Target, polyhydroxyalkanoic acid synthase from Rhodothermales: MPDIDLTRPHTLGRDGARRAADAVAARLKDEYRIRSEWSGDQLRVRGAGVKGELAVGEHDVRVTASLGLLARPFRNQLHREIERELDRALSHPA

Starting binder, a 124-residue nanobody: AVQLQASGGGFVQPGGSLRLSCAASGFTVSSYVTGWFRQAPGKEREFVSYIEAGGDNTYYADSVKGRFTISRDNSKNTVYLQMNSLRAEDTATYYCAKPDLRPVLRNPNNGGYWGQGTQVTVSS

The predicted pose of the binder on its target:
Amino acid sequence: MPDIDLTRPHTLGRDGARRAADAVAARLKDEYRIRSEWSGDQLRVRGAGVKGELAVGEHDVRVTASLGLLARPFRNQLHREIERELDRALSHPA
Amino acid sequence: AVQLQASGGGFVQPGGSLRLSCAASGFTVSSYVTGWFRQAPGKEREFVSYIEAGGDNTYYADSVKGRFTISRDNSKNTVYLQMNSLRAEDTATYYCAKPDLRPVLRNPNNGGYWGQGTQVTVSS
Repeated sequence: MPDIDLTRPHTLGRDGARRAADAVAARLKDEYRIRSEWSGDQLRVRGAGVKGELAVGEHDVRVTASLGLLARPFRNQLHREIERELDRALSHPA
Repeated sequence: AVQLQASGGGFVQPGGSLRLSCAASGFTVSSYVTGWFRQAPGKEREFVSYIEAGGDNTYYADSVKGRFTISRDNSKNTVYLQMNSLRAEDTATYYCAKPDLRPVLRNPNNGGYWGQGTQVTVSS
């Protein structure tokens, strides 16, 4: 079971959602030095103590992540940060 | 300024117990994740235990689970590490720390302020 597993609906279409995922990834890189790369419609992310992906669908985006032991106590804080950034990105269509 | 002062180390025989204290200033221990790391000579610093901000959830390295207990006393702004069933491999300098999410994810080896350590030596 991943440590973080959240889903958000959207009406942006797949291309709009991919741009939103890029915006979230840019914030994660700037804030936490998390790196990302696309594999199909999945934006895979990796950093020290975290692995995850943003899976982009036509009608939703799903974010999953696993945390290393040192990051685990911050799971709830990270969950809230990702929710906030994803909600912001999905409400600002490109 | 954030300061963390660890104390309570000493020499103990295998199977013995020690209680470490970490007096904090510059922040409130109940409002932040706080915990313990240790470093033996010639080894990298390793995680021992965390206690969550605002709650009772605790985290332990596998090597100490069931033997060590972290706790805090908010009235004294102090975090404790009760160490039972001590083994030779527990010999190390123990540091208390205040890790934060951003430093931990950016660089886990620089996960907050650790202060001066206290030496624990377990030897027959």

The site centred on a largely nonpolar stretch of the target, L69 to F74, and a neighbouring patch around E31 and Y32. Binder V33, F37, F47, Y50, Y59, P99 and V104 covered the first stretch. From CDR3, L101 and L105 lay against target Y32 and L78, R102 formed a salt bridge with target E31, and R106 hydrogen-bonded to the backbone of target D30 and E31.

Every structure and outcome here was computed from predicted models of the interface, and none was measured. Numbering is sequential along each chain and follows no antibody scheme. Each mutant was built on, and compared with, the best design so far, called the parent.

## Mutant 1: G111->P

The substitution evaluated was G111->P in CDR3, and the result was predicted to be a far tighter binder than the parent. Neither residue kept a steady contact with the target. Elsewhere, binder E52 came to rest against target P73, while binder F37 left target L70. Proline restricts a backbone that glycine leaves flexible, so it may have steadied the loop in a shape suited to binding. This mutant became the parent.

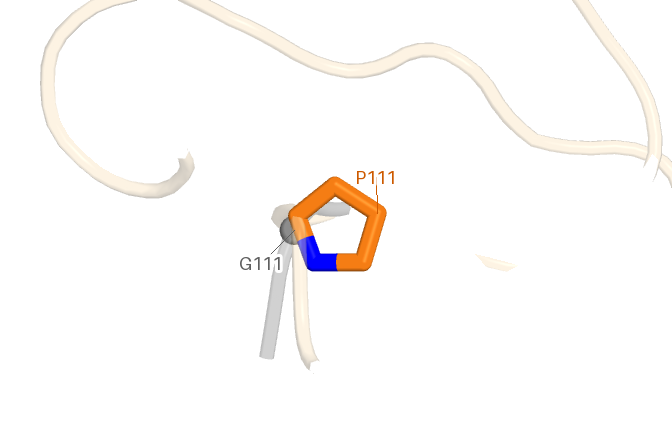
G111->P, with the old residue in gray and the new in orange; target residues, blue in the close-ups, are too distant to appear here. Each close-up shows one of several predicted models, with close polar atoms joined by dashes; the description keeps to bonds found in a majority of the models.

## Mutant 2: P103->R

The P103->R mutant was set against the parent, and its computed binding was superior. This CDR3 position had no lasting contact with the target before or after. Binder R102 stopped packing against target E31, and binder L105 against target L78, so the contacts did not explain the gain. The substitution was carried forward.

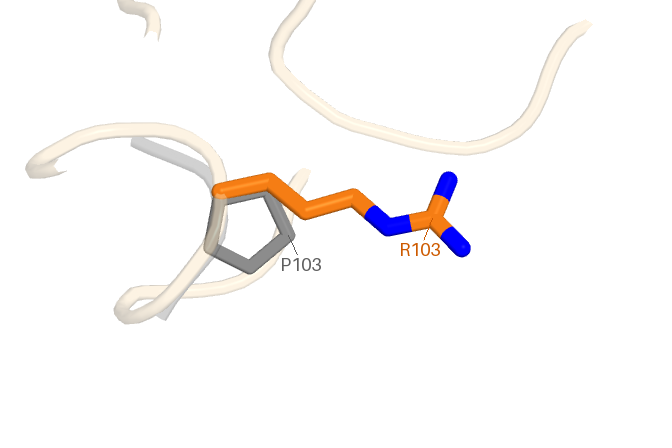
P103->R, with no target residue near enough to draw.

## Mutant 3: L105->V

For L105->V in CDR3, the predicted call was worse. Leucine had rested on target Y32 and V50. Valine kept Y32, exchanged V50 for I34 and made a backbone-to-backbone hydrogen bond with target G49. Binder R102 and P108 gained contacts with target E31 and L70, respectively, while binder Y59 lost target L69. The new contacts apparently did not make up for the reach and fit of leucine, and the parent was kept.

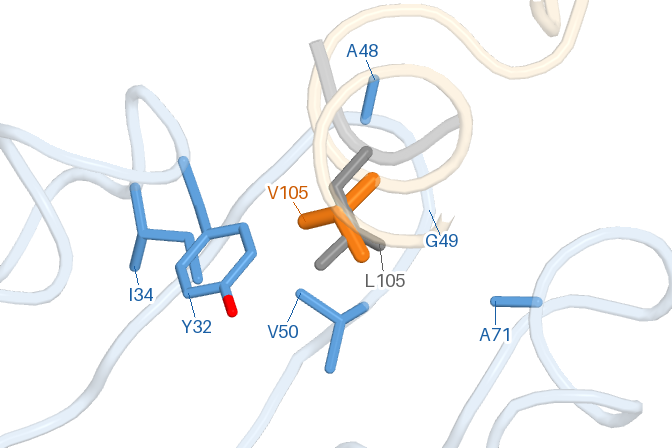
L105->V among target Y32, I34, A48, G49, V50 and A71.

## Mutant 4: P99->M and N109->G

Together, P99->M and N109->G in CDR3 seemed to enhance the modelled affinity. P99 had touched only target F74, whereas methionine reached both F74 and L70. Position 109 had no stable target contact in either form. Binder P111 also settled against target L70, although binder Y50 lost that residue and binder Y59 lost target R72 and P73.

A long, flexible, nonpolar side chain plausibly suited the leucine and phenylalanine it faced, but this mutant alone could not divide the credit between the substitutions. Both passed into the parent.

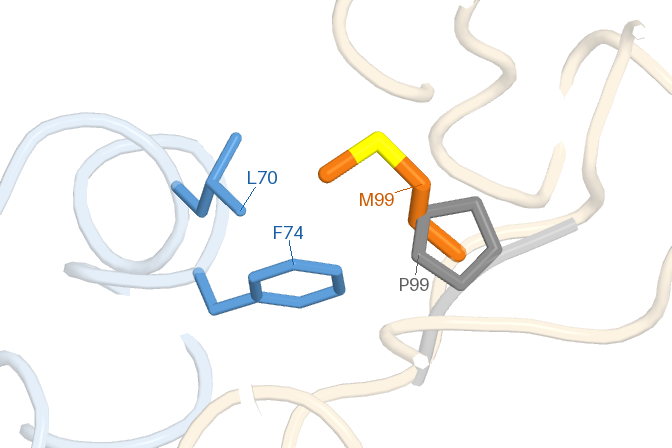
P99->M beside target L70 and F74.

## Mutant 5: V33->Y and Y50->F

Owing to V33->Y in CDR1 and Y50->F in CDR2, the predicted complex weakened greatly. V33 had touched target P73 and F74, and the larger tyrosine kept only F74. In this parent, Y50 hydrogen-bonded to the backbone of target L69; phenylalanine stayed against target P73 but lacked the hydroxyl for that bond.

The surroundings shifted too. Binder E52 traded target P73 for a salt bridge with R80, binder Y59 moved from target L69 to P73 and N76, and binder F47 lost target L70. The added bulk, the missing hydrogen bond or both could have been responsible. Neither substitution was kept.

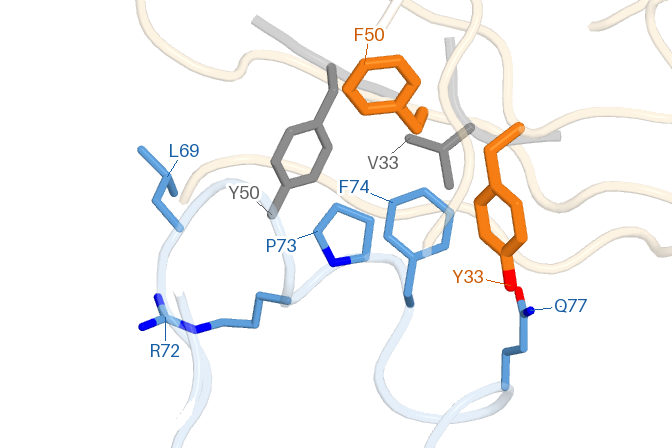
V33->Y and Y50->F with target L69, R72, P73, F74 and Q77.

## Mutant 6: E52->D and D100->S

With E52->D in CDR2 and D100->S in CDR3, the binder was predicted to hold the target about as firmly. The shorter aspartate only grazed target P73, and position 100 merely brushed target F74 either way. Binder R102 gained a hydrogen bond to the backbone of target E31 and lost its packing with target Y32. Both substituted positions appeared peripheral, and the parent stayed.

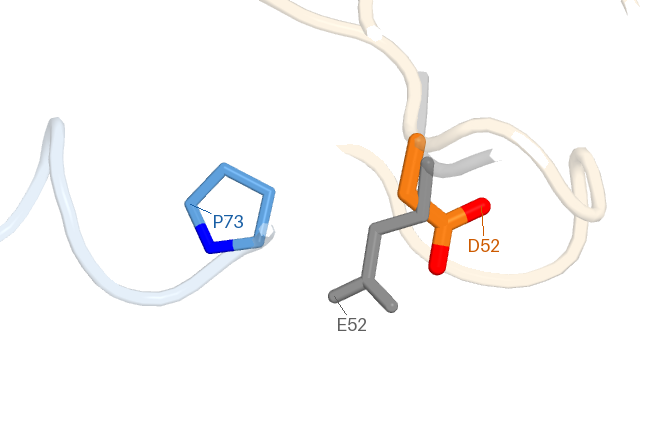
E52->D next to target P73.

## Mutant 7: G55->S

G55->S in CDR2 was evaluated next, giving a binder expected to be about as tight as the parent. Neither glycine nor serine engaged the target steadily, which probably explains why a small polar side chain made little difference. It was not adopted.

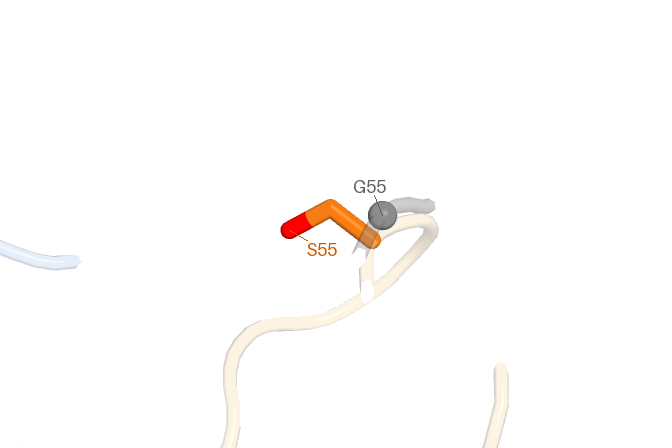
G55->S, with no target residue within drawing range.

## Mutant 8: E52->H

When the E52->H mutant was compared with the parent, its modelled binding was essentially indistinguishable. Histidine lay against target P73 as glutamate had. Proline offers no charge to pair with, so this contact probably did not depend on an acidic side chain. The parent retained E52.

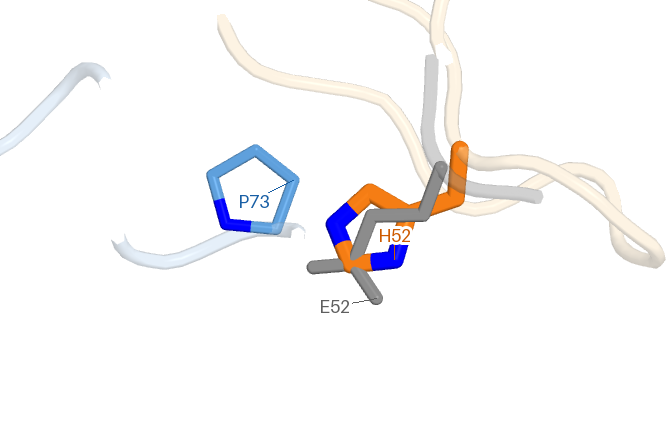
E52->H alongside target P73.

## Mutant 9: L105->F

The computed verdict on L105->F was worse. Phenylalanine kept the contacts with target Y32 and V50 and added A48, A71 and L78, while binder Y50 gained packing against target L69. Touching more of the target thus brought no benefit, perhaps because a rigid, flat ring fitted this nonpolar recess less comfortably than leucine. The substitution was dropped.

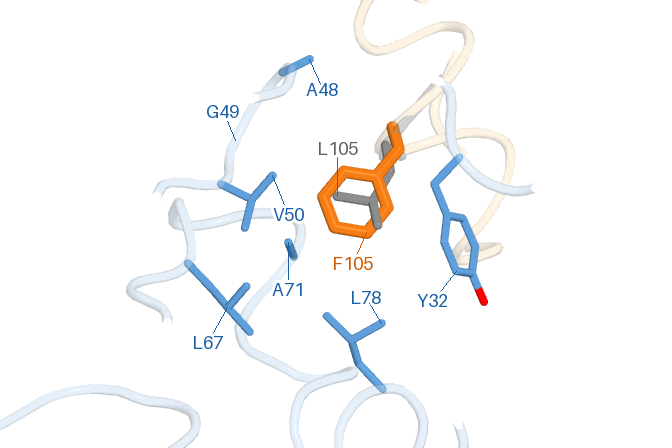
L105->F among target Y32, A48, G49, V50, L67, A71 and L78.

## Mutant 10: S31->N

S31->N in CDR1 seemed to leave the predicted affinity intact. One small polar residue replaced another, and neither had a persistent partner on the target. The parent was unchanged.

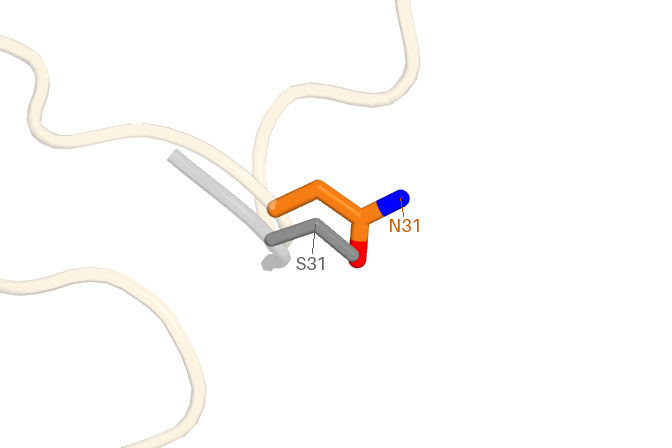
S31->N, with no target residue close enough to show.

## Mutant 11: L105->Y

As a result of L105->Y, the modelled complex became much weaker. Tyrosine still touched target Y32 and V50 and added G49, but other packing gave way: binder M99 lost target L70, binder R106 lost target Y32, and binder P108 lost target A48. The ring may have displaced CDR3, and placing a hydroxyl in nonpolar surroundings could explain why it fared worse than phenylalanine. L105 stayed.

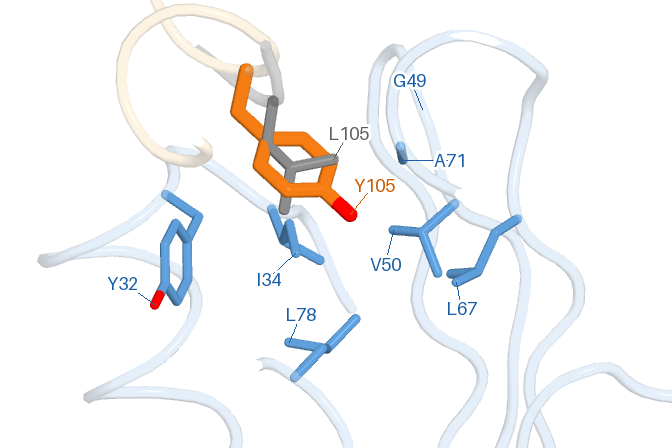
L105->Y among target Y32, I34, G49, V50, L67, A71 and L78.

## Mutant 12: V33->L

With V33->L, the binder held the target far less firmly in the prediction. Leucine touched target P73 and F74 just as valine had, yet binder Y59 came off target L69 and binder M99 off target L70. The larger side chain may have pushed this stretch of the target away from its other partners, a reading also consistent with the mutant containing V33->Y. The parent kept valine.

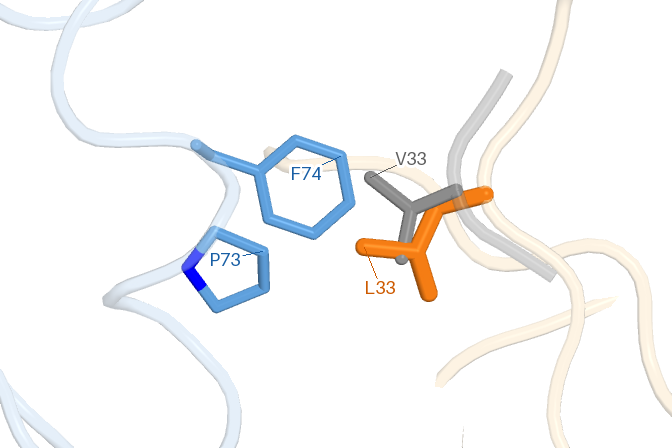
V33->L facing target P73 and F74.

## Mutant 13: V104->I and G109->K

V104->I and G109->K in CDR3 were evaluated together, and the binder was computed to be about as tight as the parent. Isoleucine kept valine's contacts with target L70 and A71 and added F74. Lysine, like glycine, found no steady partner. Binder R102 regained packing with target E31, while binder P111 lost target L70. Small gains and losses may have cancelled, and neither substitution was carried forward.

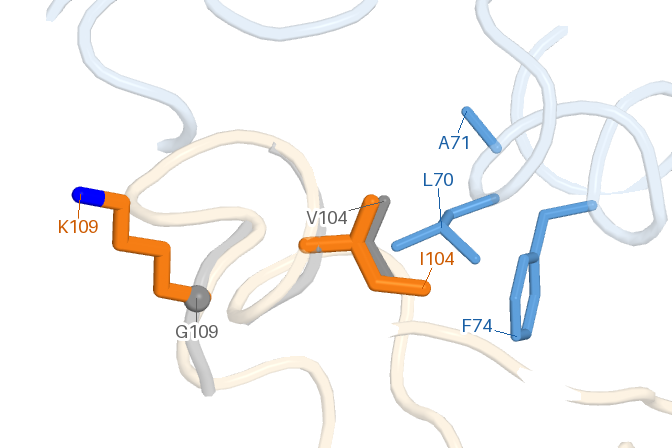
V104->I and G109->K with target L70, A71 and F74.

## Mutant 14: Y50->R

Set against the parent, the Y50->R mutant showed far inferior predicted binding. Arginine preserved both the hydrogen bond to the backbone of target L69 and the contact with target P73, so the contacts alone did not account for the drop. Possibly a flexible, charged chain was a poor replacement for an aromatic ring on this largely nonpolar surface, with the positive target R72 nearby. Y50 was retained.

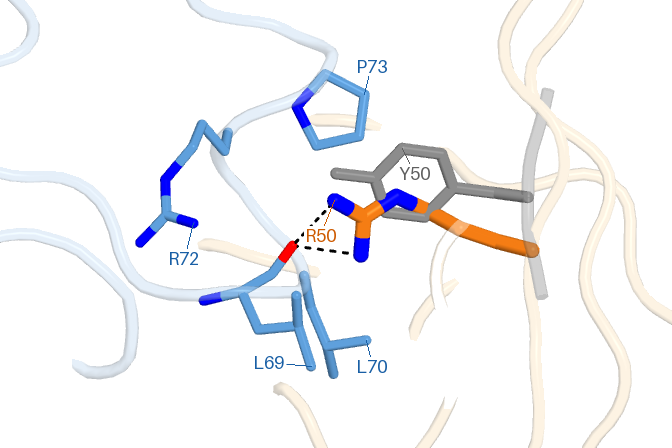
Y50->R near target L69, L70, R72 and P73.

## Mutant 15: V104->I and P111->G

For V104->I with P111->G, the predicted call was far worse. Isoleucine again added target F74 to L70 and A71. Glycine gave up proline's contact with target L70, and binder M99 lost that residue too.

Because V104->I had been tolerated in mutant 13 and G111->P alone had helped greatly, removing the proline was the likely cause. P111 had helped before it touched target L70, suggesting that its main role was to shape the loop. The pair was discarded.

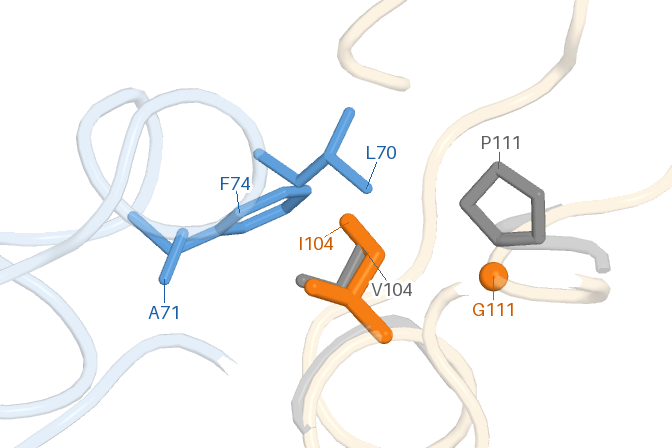
V104->I and P111->G with target L70, A71 and F74.

## Mutant 16: G55->S and G109->N

G55->S with G109->N appeared to leave the computed affinity as it was. Neither position made a consistent target contact before or after. Since G55->S alone had been neutral, restoring N109 seemed to cost little, which pointed to P99->M as the source of the gain in mutant 4. The parent was kept.

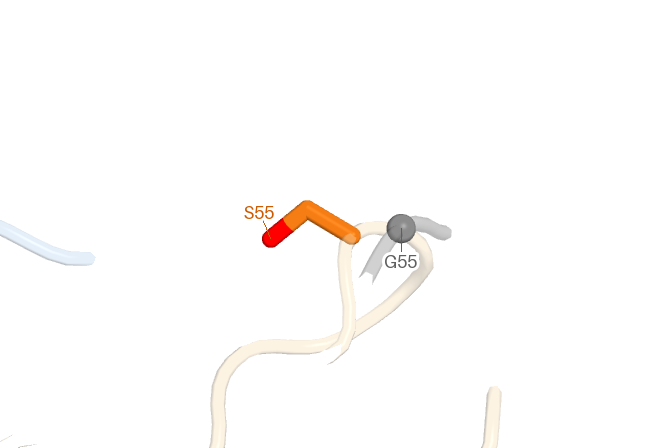
G55->S, with no target residue near enough to include.

## The resulting design

The best design overall was mutant 4, carrying P99->M, P103->R, N109->G and G111->P. Its interface was modelled with confidence, and it was predicted to bind far better than the starting nanobody.

Its sequence: AVQLQASGGGFVQPGGSLRLSCAASGFTVSSYVTGWFRQAPGKEREFVSYIEAGGDNTYYADSVKGRFTISRDNSKNTVYLQMNSLRAEDTATYYCAKMDLRRVLRNPGNPGYWGQGTQVTVSS

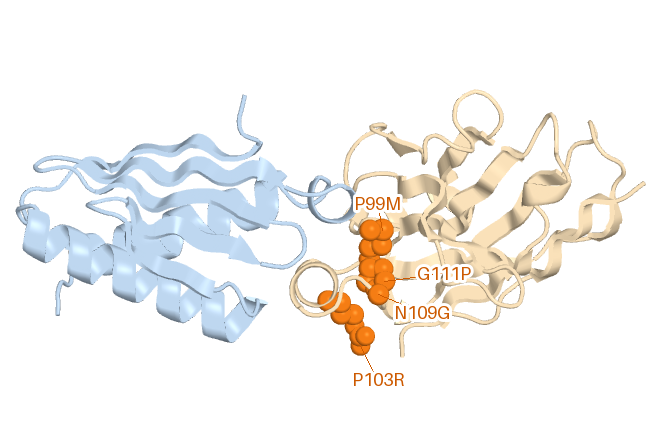
The whole final complex, with the target in pale blue, the binder in pale orange and the side chains that differ from the start as orange spheres.

## What this target wants

The predictions favored closely fitted nonpolar cover over target L69, L70, P73 and F74. On the binder this meant a small valine at 33, tyrosine at 50 with its hydrogen bond to the target backbone, and probably methionine at 99, supported by F37, F47, Y59 and V104. Against target Y32 and V50, they favored leucine at binder position 105. Binder L101, R102 and R106 supplied further packing and polar bonds around target D30 to Y32, although they were never varied.

The predictions also favored proline at binder position 111, probably for loop shape, and arginine over proline at 103, for reasons the contacts did not reveal. Positions 31, 52, 55, 100 and 109 tolerated what was tried. The changes to avoid, by these models, were extra bulk at 33, arginine at 50, a shorter or aromatic side chain at 105, and glycine at 111.